# Editing a minibinder against a bacterial phosphatidylethanolamine-binding protein

Our target is a bacterial phosphatidylethanolamine-binding protein.

Target sequence: MEAMKISSPAFAHNQQIPSRYTCDGDDINPPLHIENIPAGTKSLALIVEDPDAPSGLWVHWLLWNIAPHQAEIGENSSPKEAMAGRNDFRRTAYGGPCPPSGSHRYIFRLFALDRLLPLAGGSSKQQLEAAMEGHVLGSAQLIGLYSRQ

Starting binder: QVSPAEAYEMFQEILRSIDDRDKALAHLEHFYHYVKARVKLNPDNEEFYRVLREAEREIEELKQ

Modelled complex:
Amino acid sequence: MEAMKISSPAFAHNQQIPSRYTCDGDDINPPLHIENIPAGTKSLALIVEDPDAPSGLWVHWLLWNIAPHQAEIGENSSPKEAMAGRNDFRRTAYGGPCPPSGSHRYIFRLFALDRLLPLAGGSSKQQLEAAMEGHVLGSAQLIGLYSRQ
Amino acid sequence: QVSPAEAYEMFQEILRSIDDRDKALAHLEHFYHYVKARVKLNPDNEEFYRVLREAEREIEELKQ
């Protein structure tokens, strides 16, 4: 049985995110592919964050209640029924990599959940993590790198 | 794409929502670099320059 996987046709794991998906380009979410979703999954959640930010952690995108059969998320789009949370740009839309200096890691963390979350749109990462506690069936991550010129 | 009006709203929300001076500075510094990228990509749009200058001013005030 293969483990759950998240990948992108736009960049490989541990490779550079194209500038199109960053503050230096169109600032839109990259395309994402999802494979091997665990049996019993009722919803998916996605957390995109930069652990290398000067402030400690920078949240770029929060989604939950993604349909459990979602095989892909297209570029510049959100799954129709998903809820979006408030990121550190103070928005619910994806905010792209914009490291002030150096090369940062951008971690796309995918979670398979055994339920839909009763969590209102605009909720914080902290609220999302609290709502997921005890409900995670599996997880996967994709890491992209970005540095500015 | 974030518009100048949306960027200004982001700036205002940072000021309203973060009480800790050091966290506010870190957040505004990150925001400043984000708007600077918008200015670079939209050199004829003076509204982005205005947002950039306001963020710069607030960063300086918080450092005092």
């Amino acid at each position: 049985m293969e483990a759950m996987k998240i990948s992108s046709p736009a960049f490989a794991h541990n490779q550079q995110i194209p500038s199109r998906y960053t503050c230096d380009g169109d600032d839109i979410n990259p395309p994402l592919h999802i494979e091997n979703i665990p049996a019993g999954t009722k919803s998916l959640a996605l957390i995109v964050e930069d652990p290398d930010a000067p402030s400690g952690l920078w949240v770029h995108w929060l989604l939950w209640n993604i349909a459990p059969h979602q095989a892909e998320i297209g570029e510049n789009s959100s799954p129709k029924e998903a809820m979006a949370g408030r990121n550190d740009f103070r928005r619910t839309a994806y905010g792209g990599p914009c490291p002030p200096s150096g090369s940062h890691r951008y971690i796309f963390r995918l979670f398979a959940l055994d339920r839909l979350l009763p969590l209102a749109g605009g909720s914080s990462k902290q609220q999302l993590e609290a709502a997921m506690e005890g409900h995670v069936l599996g997880s996967a991550q994709l890491i992209g790198l970005y540095s500015r010129q | 794409q974030v518009s100048p009006a949306e960027a200004y709203e982001m700036f205002q929300e940072i000021l309203r929502s973060i009480d800790d001076r050091d966290k506010a500075l870190a957040h505004l510094e990150h925001f400043y670099h984000y708007v600077k990228a918008r200015v670079k990509l939209n050199p004829d749009n003076e509204e982005f320059y205005r947002v950039l200058r306001e963020a710069e001013r607030e960063i300086e005030e918080l450092k005092q």

Every structure and outcome we discuss is a model's prediction, and none has been measured.

## R38→K

We begin in the binder's second helix with R38→K, which is predicted to bind the target better than the starting design. The arginine hydrogen-bonds to the backbone of target C23 and G25, in an acidic loop. Lysine forms a salt bridge with that loop's D27 instead. Pairing the charge directly seems to be worth more, even though binder H27 loses its hydrogen bond to the backbone of target D88. This variant becomes our template, the design that the next edit builds on.

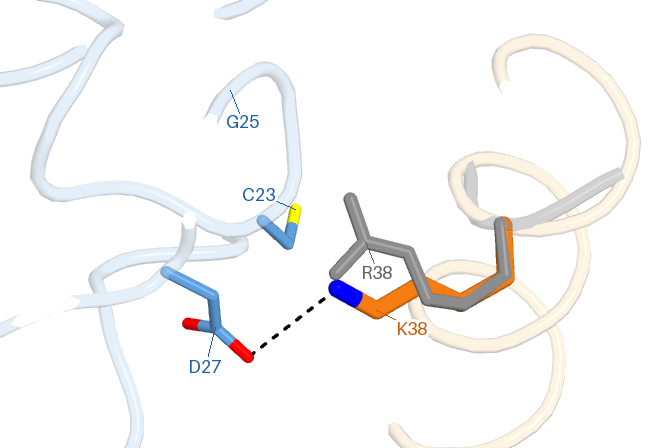
R38→K beside target C23, G25 and D27, with the old side chain in gray, the new one in orange and target residues in blue. Each close-up shows one of several predicted models, with close polar atoms joined by dashes; the text counts only contacts that most of the models share.

## H30→R

Set H30→R against the template, and the prediction is far worse binding. This second-helix histidine rests on target W58 and P100 and hydrogen-bonds to the backbone of target C98. Arginine keeps the packing and reaches target D50 for a salt bridge, but the hydrogen bond goes, as does binder A26's contact with target S55. The site probably suits a compact ring better than a long charged chain. We keep histidine.

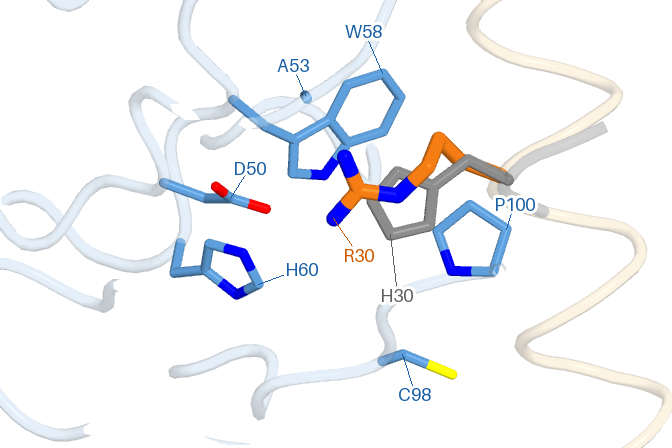
H30→R among target D50, A53, W58, H60, C98 and P100.

## M10→D

In the first helix, M10→D is expected to bind more strongly than the template. Methionine lies against target F89 and R91, whereas aspartate forms salt bridges with target R86 and R90. The whole pose shifts: binder F11 meets target W58 and R90, and binder A26 meets target P54, while a few other contacts lapse. An acid plausibly suits this arginine-rich loop, though the new pose may contribute too. D10 joins the template.

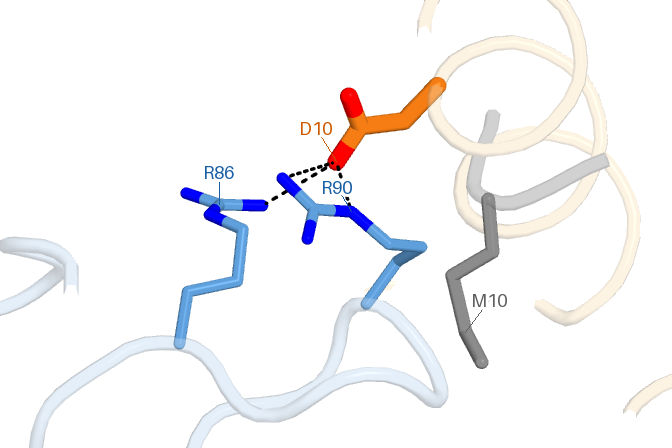
M10→D near target R86 and R90, with the old binder laid onto the new pose.

## H33→F

With H33→F installed, we have an equivalent binder in the prediction. Either ring, projecting from the second helix, sits against target P100, so histidine's polar atoms appear to matter little here. The template stays as it is.

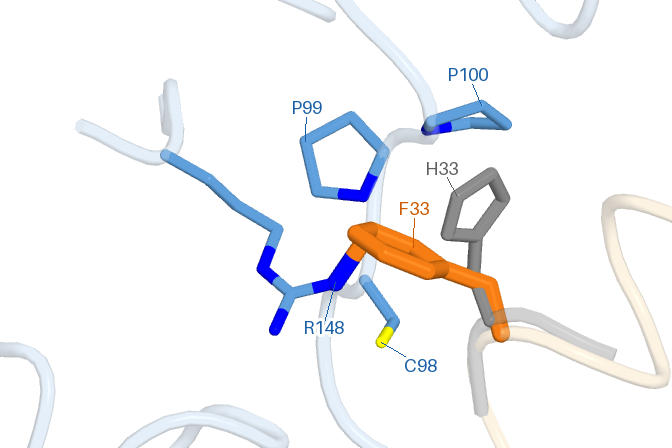
H33→F beside target C98, P99, P100 and R148.

## F31→Y

By the model's reckoning, F31→Y is a stronger binder than the template. In the middle of the second helix, phenylalanine touches target F89, and tyrosine touches both F89 and W58. Meanwhile binder F11 leaves target W58, and binder Y34 loses its contact with target C23 and its hydrogen bond to target D27. Tyrosine may fit this aromatic patch better, although no hydrogen bond from its hydroxyl appears. We carry Y31 forward.

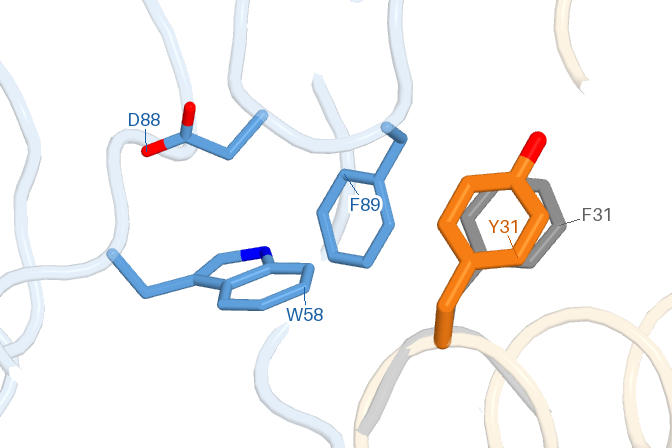
F31→Y beside target W58, D88 and F89.

## A7→R + Y31→F

For A7→R + Y31→F, predicted binding moves downward. In the first helix, A7 only grazes target F89 and R90, and arginine there brings a positive charge close to target R86. The restored phenylalanine still reaches target W58 and F89, and adds R90, but binder D10 loses its salt bridge to target R90. Charge repulsion and the reversal of a helpful edit could both contribute. We keep neither edit.

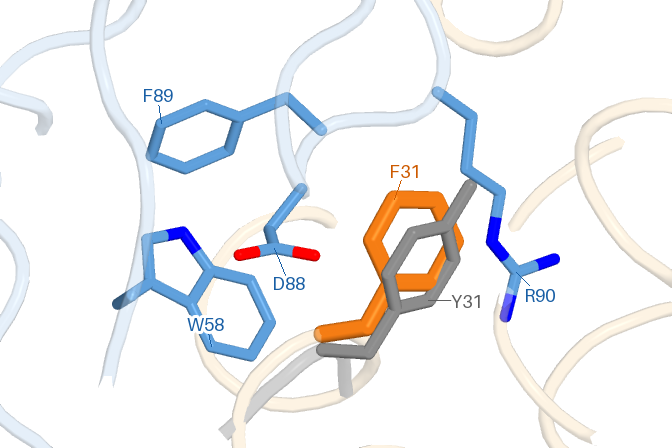
The Y31→F edit beside target W58, D88, F89 and R90.

## Y34→F

Toward this target, Y34→F is predicted to be a much worse binder than the template. The second-helix tyrosine leans on target F89, and phenylalanine keeps that contact and adds C98. Elsewhere, binder D10 loses its salt bridge to target R86, and binder H27 its hydrogen bond to target S55. Since the template shows no hydrogen bond from Y34 to the target, the local contacts don't explain so large a drop. Tyrosine stays.

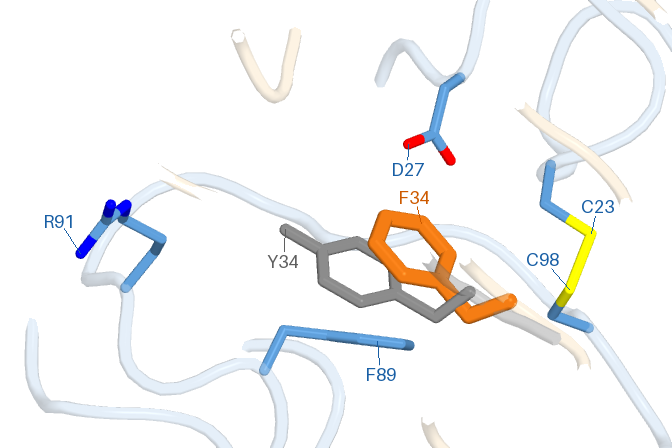
Y34→F among target C23, D27, F89, R91 and C98.

## F48→R

Compare F48→R with the template, and computed binding is far worse. Neither side chain at this third-helix position makes lasting contact with the target. Binder H27 loses its hydrogen bond to target S55, while binder Y34 gains contacts. Perhaps phenylalanine supports the helical bundle in a way a charged residue cannot, but the interface alone doesn't tell us. We retain F48.

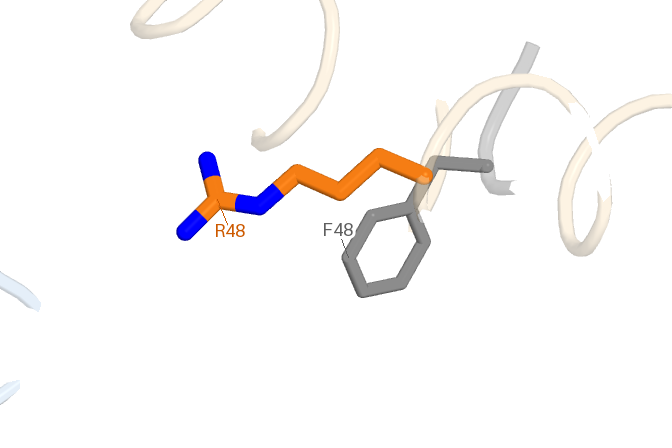
F48→R, with no target residue close enough to be drawn.

## K23→L + Y31→R

The K23→L + Y31→R variant is expected to bind much more weakly than the template. Early in the second helix, leucine sits more firmly against target S55 than lysine does. Arginine at 31, however, leaves target F89 and only brushes W58, and binder F11 and I14 both come away from target R90. Losing the aromatic ring is a plausible cause, but we cannot separate the edits, and we set both aside.

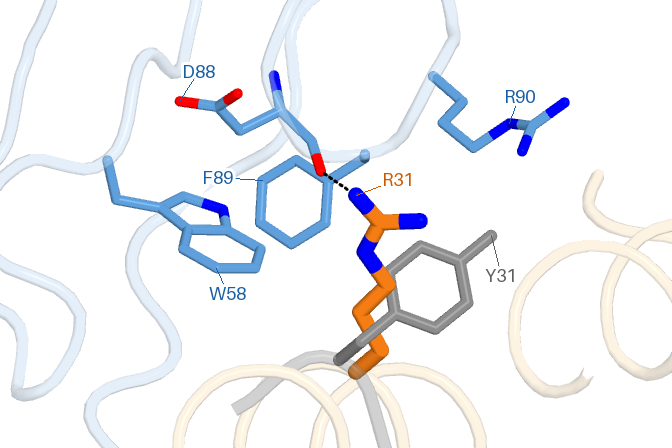
The Y31→R edit near target W58, D88, F89 and R90.

## V2→L

With V2→L in place, the binder is predicted to be about as good as the template. In the binder's N-terminal loop, the backbone of V2 hydrogen-bonds to target R91. Leucine trades this for contact with target R86, which loses its salt bridge to binder D10. The changes may simply cancel, and the template keeps valine.

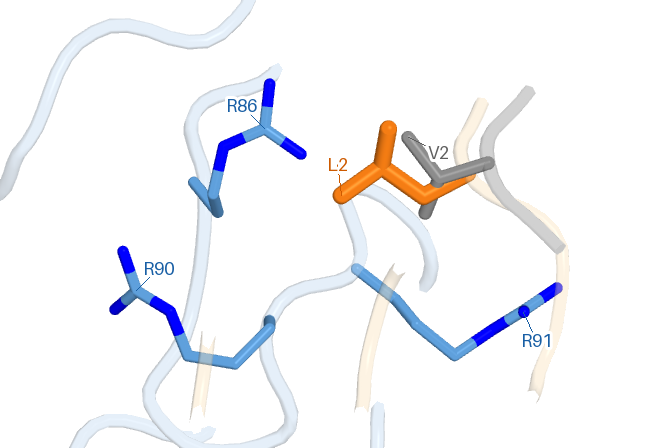
V2→L near target R86, R90 and R91.

## D10→E

The model reckons D10→E a weaker binder than the template. Aspartate pairs with target R86 and R90, while glutamate holds only R90. The charge is the same, so the extra methylene probably places the carboxylate less well between the arginines. We stay with aspartate.

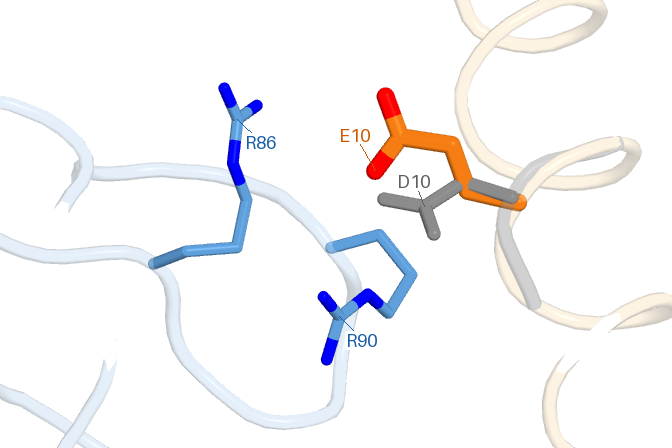
D10→E beside target R86 and R90.

## F11→Y

With F11→Y, the direction of predicted binding is down. Both rings lie against target R90 from the first helix, and the added hydroxyl finds no partner on the target. Binder Y31 and H33 gain hydrogen bonds, to the backbone of target F89 and to target R148 respectively, but binder H27 loses its bond to target S55. This position may prefer a nonpolar ring, so F11 remains.

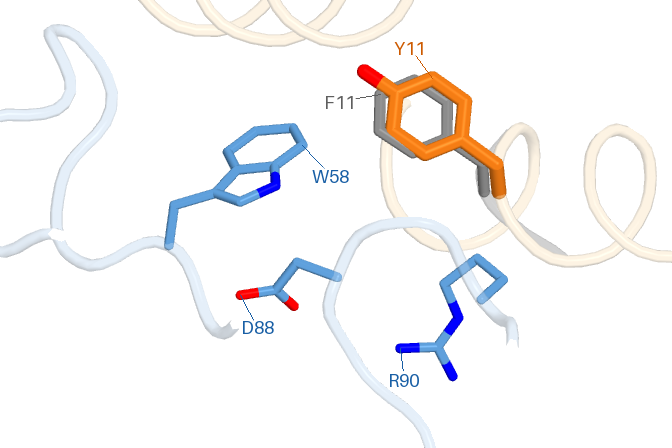
F11→Y near target W58, D88 and R90.

## Y34→S

Against our target, Y34→S is predicted to be a worse binder than the template. Serine still touches target F89, presumably with less surface than tyrosine, and binder L41 gains contact with target D26. Notice that the drop is milder than with phenylalanine, so ring size cannot be the whole story. A hydroxyl may help here, though the contacts don't show how. Again we keep tyrosine.

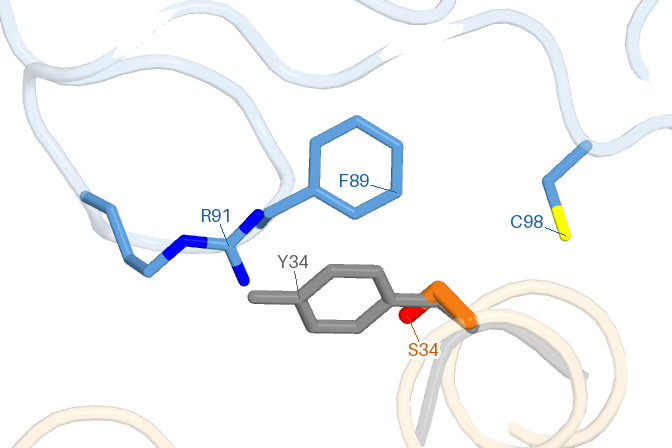
Y34→S near target F89, R91 and C98.

## A26→G

Next to the template, A26→G comes out far worse in predicted binding. Alanine's methyl group nestles against target P54 and S55, which glycine hardly reaches. The first helix also changes partners: binder F11 and I14 leave target R90, and binder D10 swaps target R86 for R91. Glycine probably costs both a snug contact and some rigidity in the second helix. Alanine stays.

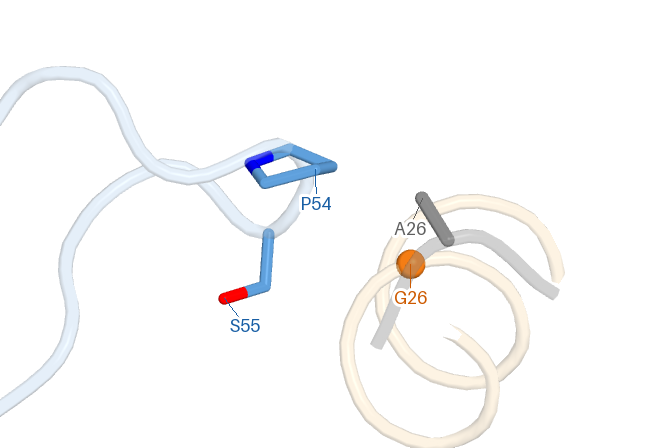
A26→G beside target P54 and S55.

## F11→Q + L41→E

We expect weaker binding from F11→Q + L41→E than from the template. Glutamine stays against target R90 and adds a hydrogen bond to the backbone of target D88. At the end of the second helix, glutamate, like leucine, only skims the target's acidic loop, where its charge is probably unwelcome. Binder H27 also lets go of target S55, and binder Y31 of target W58. Either edit could be responsible, and neither is kept.

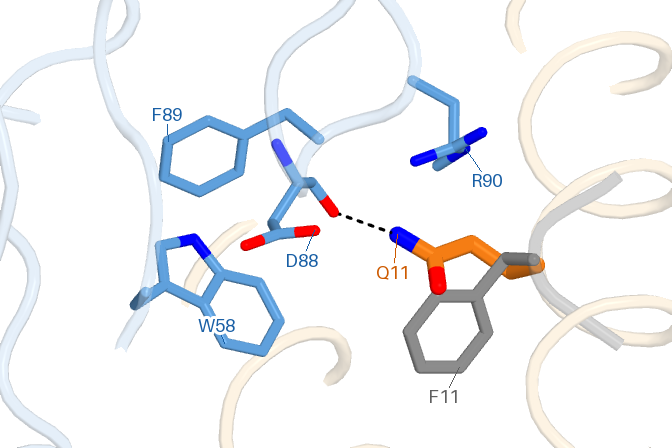
The F11→Q edit near target W58, D88, F89 and R90.

## F11→L + H27→S

Install F11→L + H27→S, and the model gives us a far inferior binder. Leucine loses phenylalanine's contact with target R90. In the second helix, H27 touches target S55 and W58 and hydrogen-bonds to S55, while serine keeps only W58. Binder D10 also trades its salt bridges with target R86 and R90 for one with R91. Both smaller side chains give up contacts, so we cannot apportion the loss. The template is unchanged.

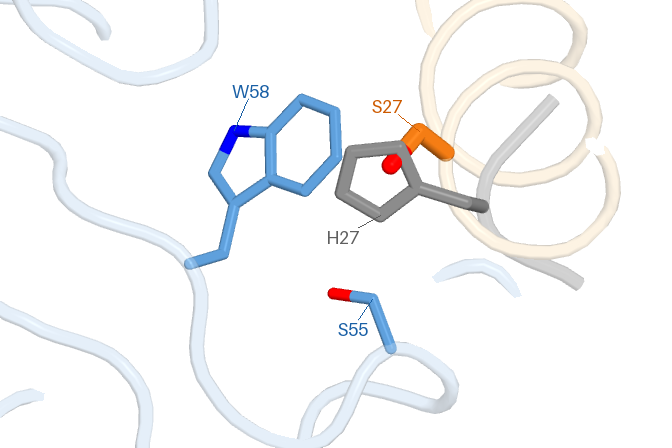
The H27→S edit beside target S55 and W58.

## V2→P + L41→R

By the model's estimate, V2→P + L41→R binds more strongly than the template. Proline preserves the backbone hydrogen bond to target R91 and now rests against that residue, as does binder Q1. Where leucine skims the acidic loop, arginine settles on target G25, hydrogen-bonds to its backbone and forms a salt bridge with target D26. A stiffer N-terminus and a complementary charge could each help, and we carry both forward.

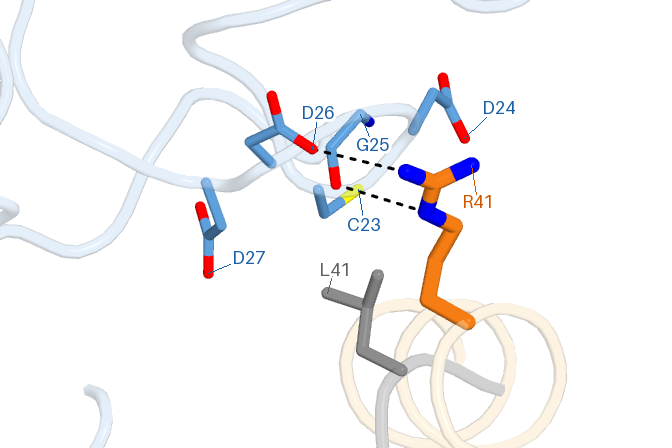
The L41→R edit beside target C23, D24, G25, D26 and D27.

## What this target wants

The best design overall carries V2→P + M10→D + F31→Y + R38→K + L41→R. It is predicted to bind far better than the starting design, and the model is confident in its interface.

Final binder: QPSPAEAYEDFQEILRSIDDRDKALAHLEHYYHYVKAKVKRNPDNEEFYRVLREAEREIEELKQ

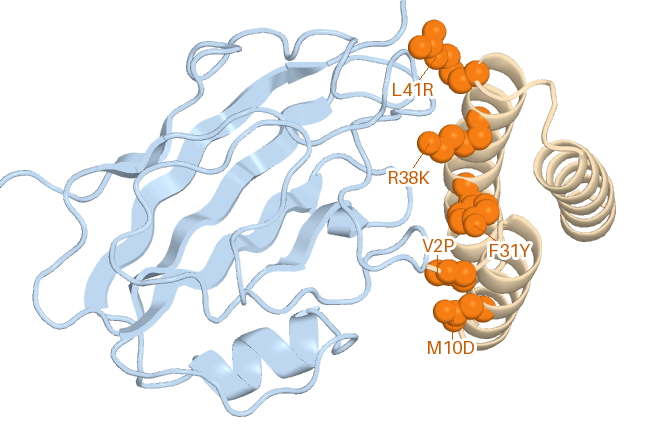
The whole final complex, with the target in pale blue, the binder in pale orange and side chains that differ from the start as orange spheres.

The predictions favor matching charges on either side of an aromatic center. Facing the target's arginine-rich loop, they favor a short acid at binder position 10 and phenylalanine at 11, both engaging target R90 alongside binder I14. Facing the target's acidic loop, they favor lysine at binder position 38, paired with target D27. Arginine at 41, paired with target D26, and proline at 2, against target R91, are supported only as a pair.

In the center, the second helix carries the interface. Binder A26 fits against target P54 and S55, binder H27 and H30 lie on target W58, and binder Y31 and Y34 meet target F89. Position 33 accepts either histidine or phenylalanine.

The predictions argue against glycine at binder position 26, arginine at 30 or 48, glutamate at 10, tyrosine at 11, and phenylalanine or serine at 34. Less directly, they warn against placing like charges by either charged loop, or removing the rings at 11, 27 and 31. And as H30→R shows, a new salt bridge is not enough: the model favors charges that fit while leaving the central contacts intact.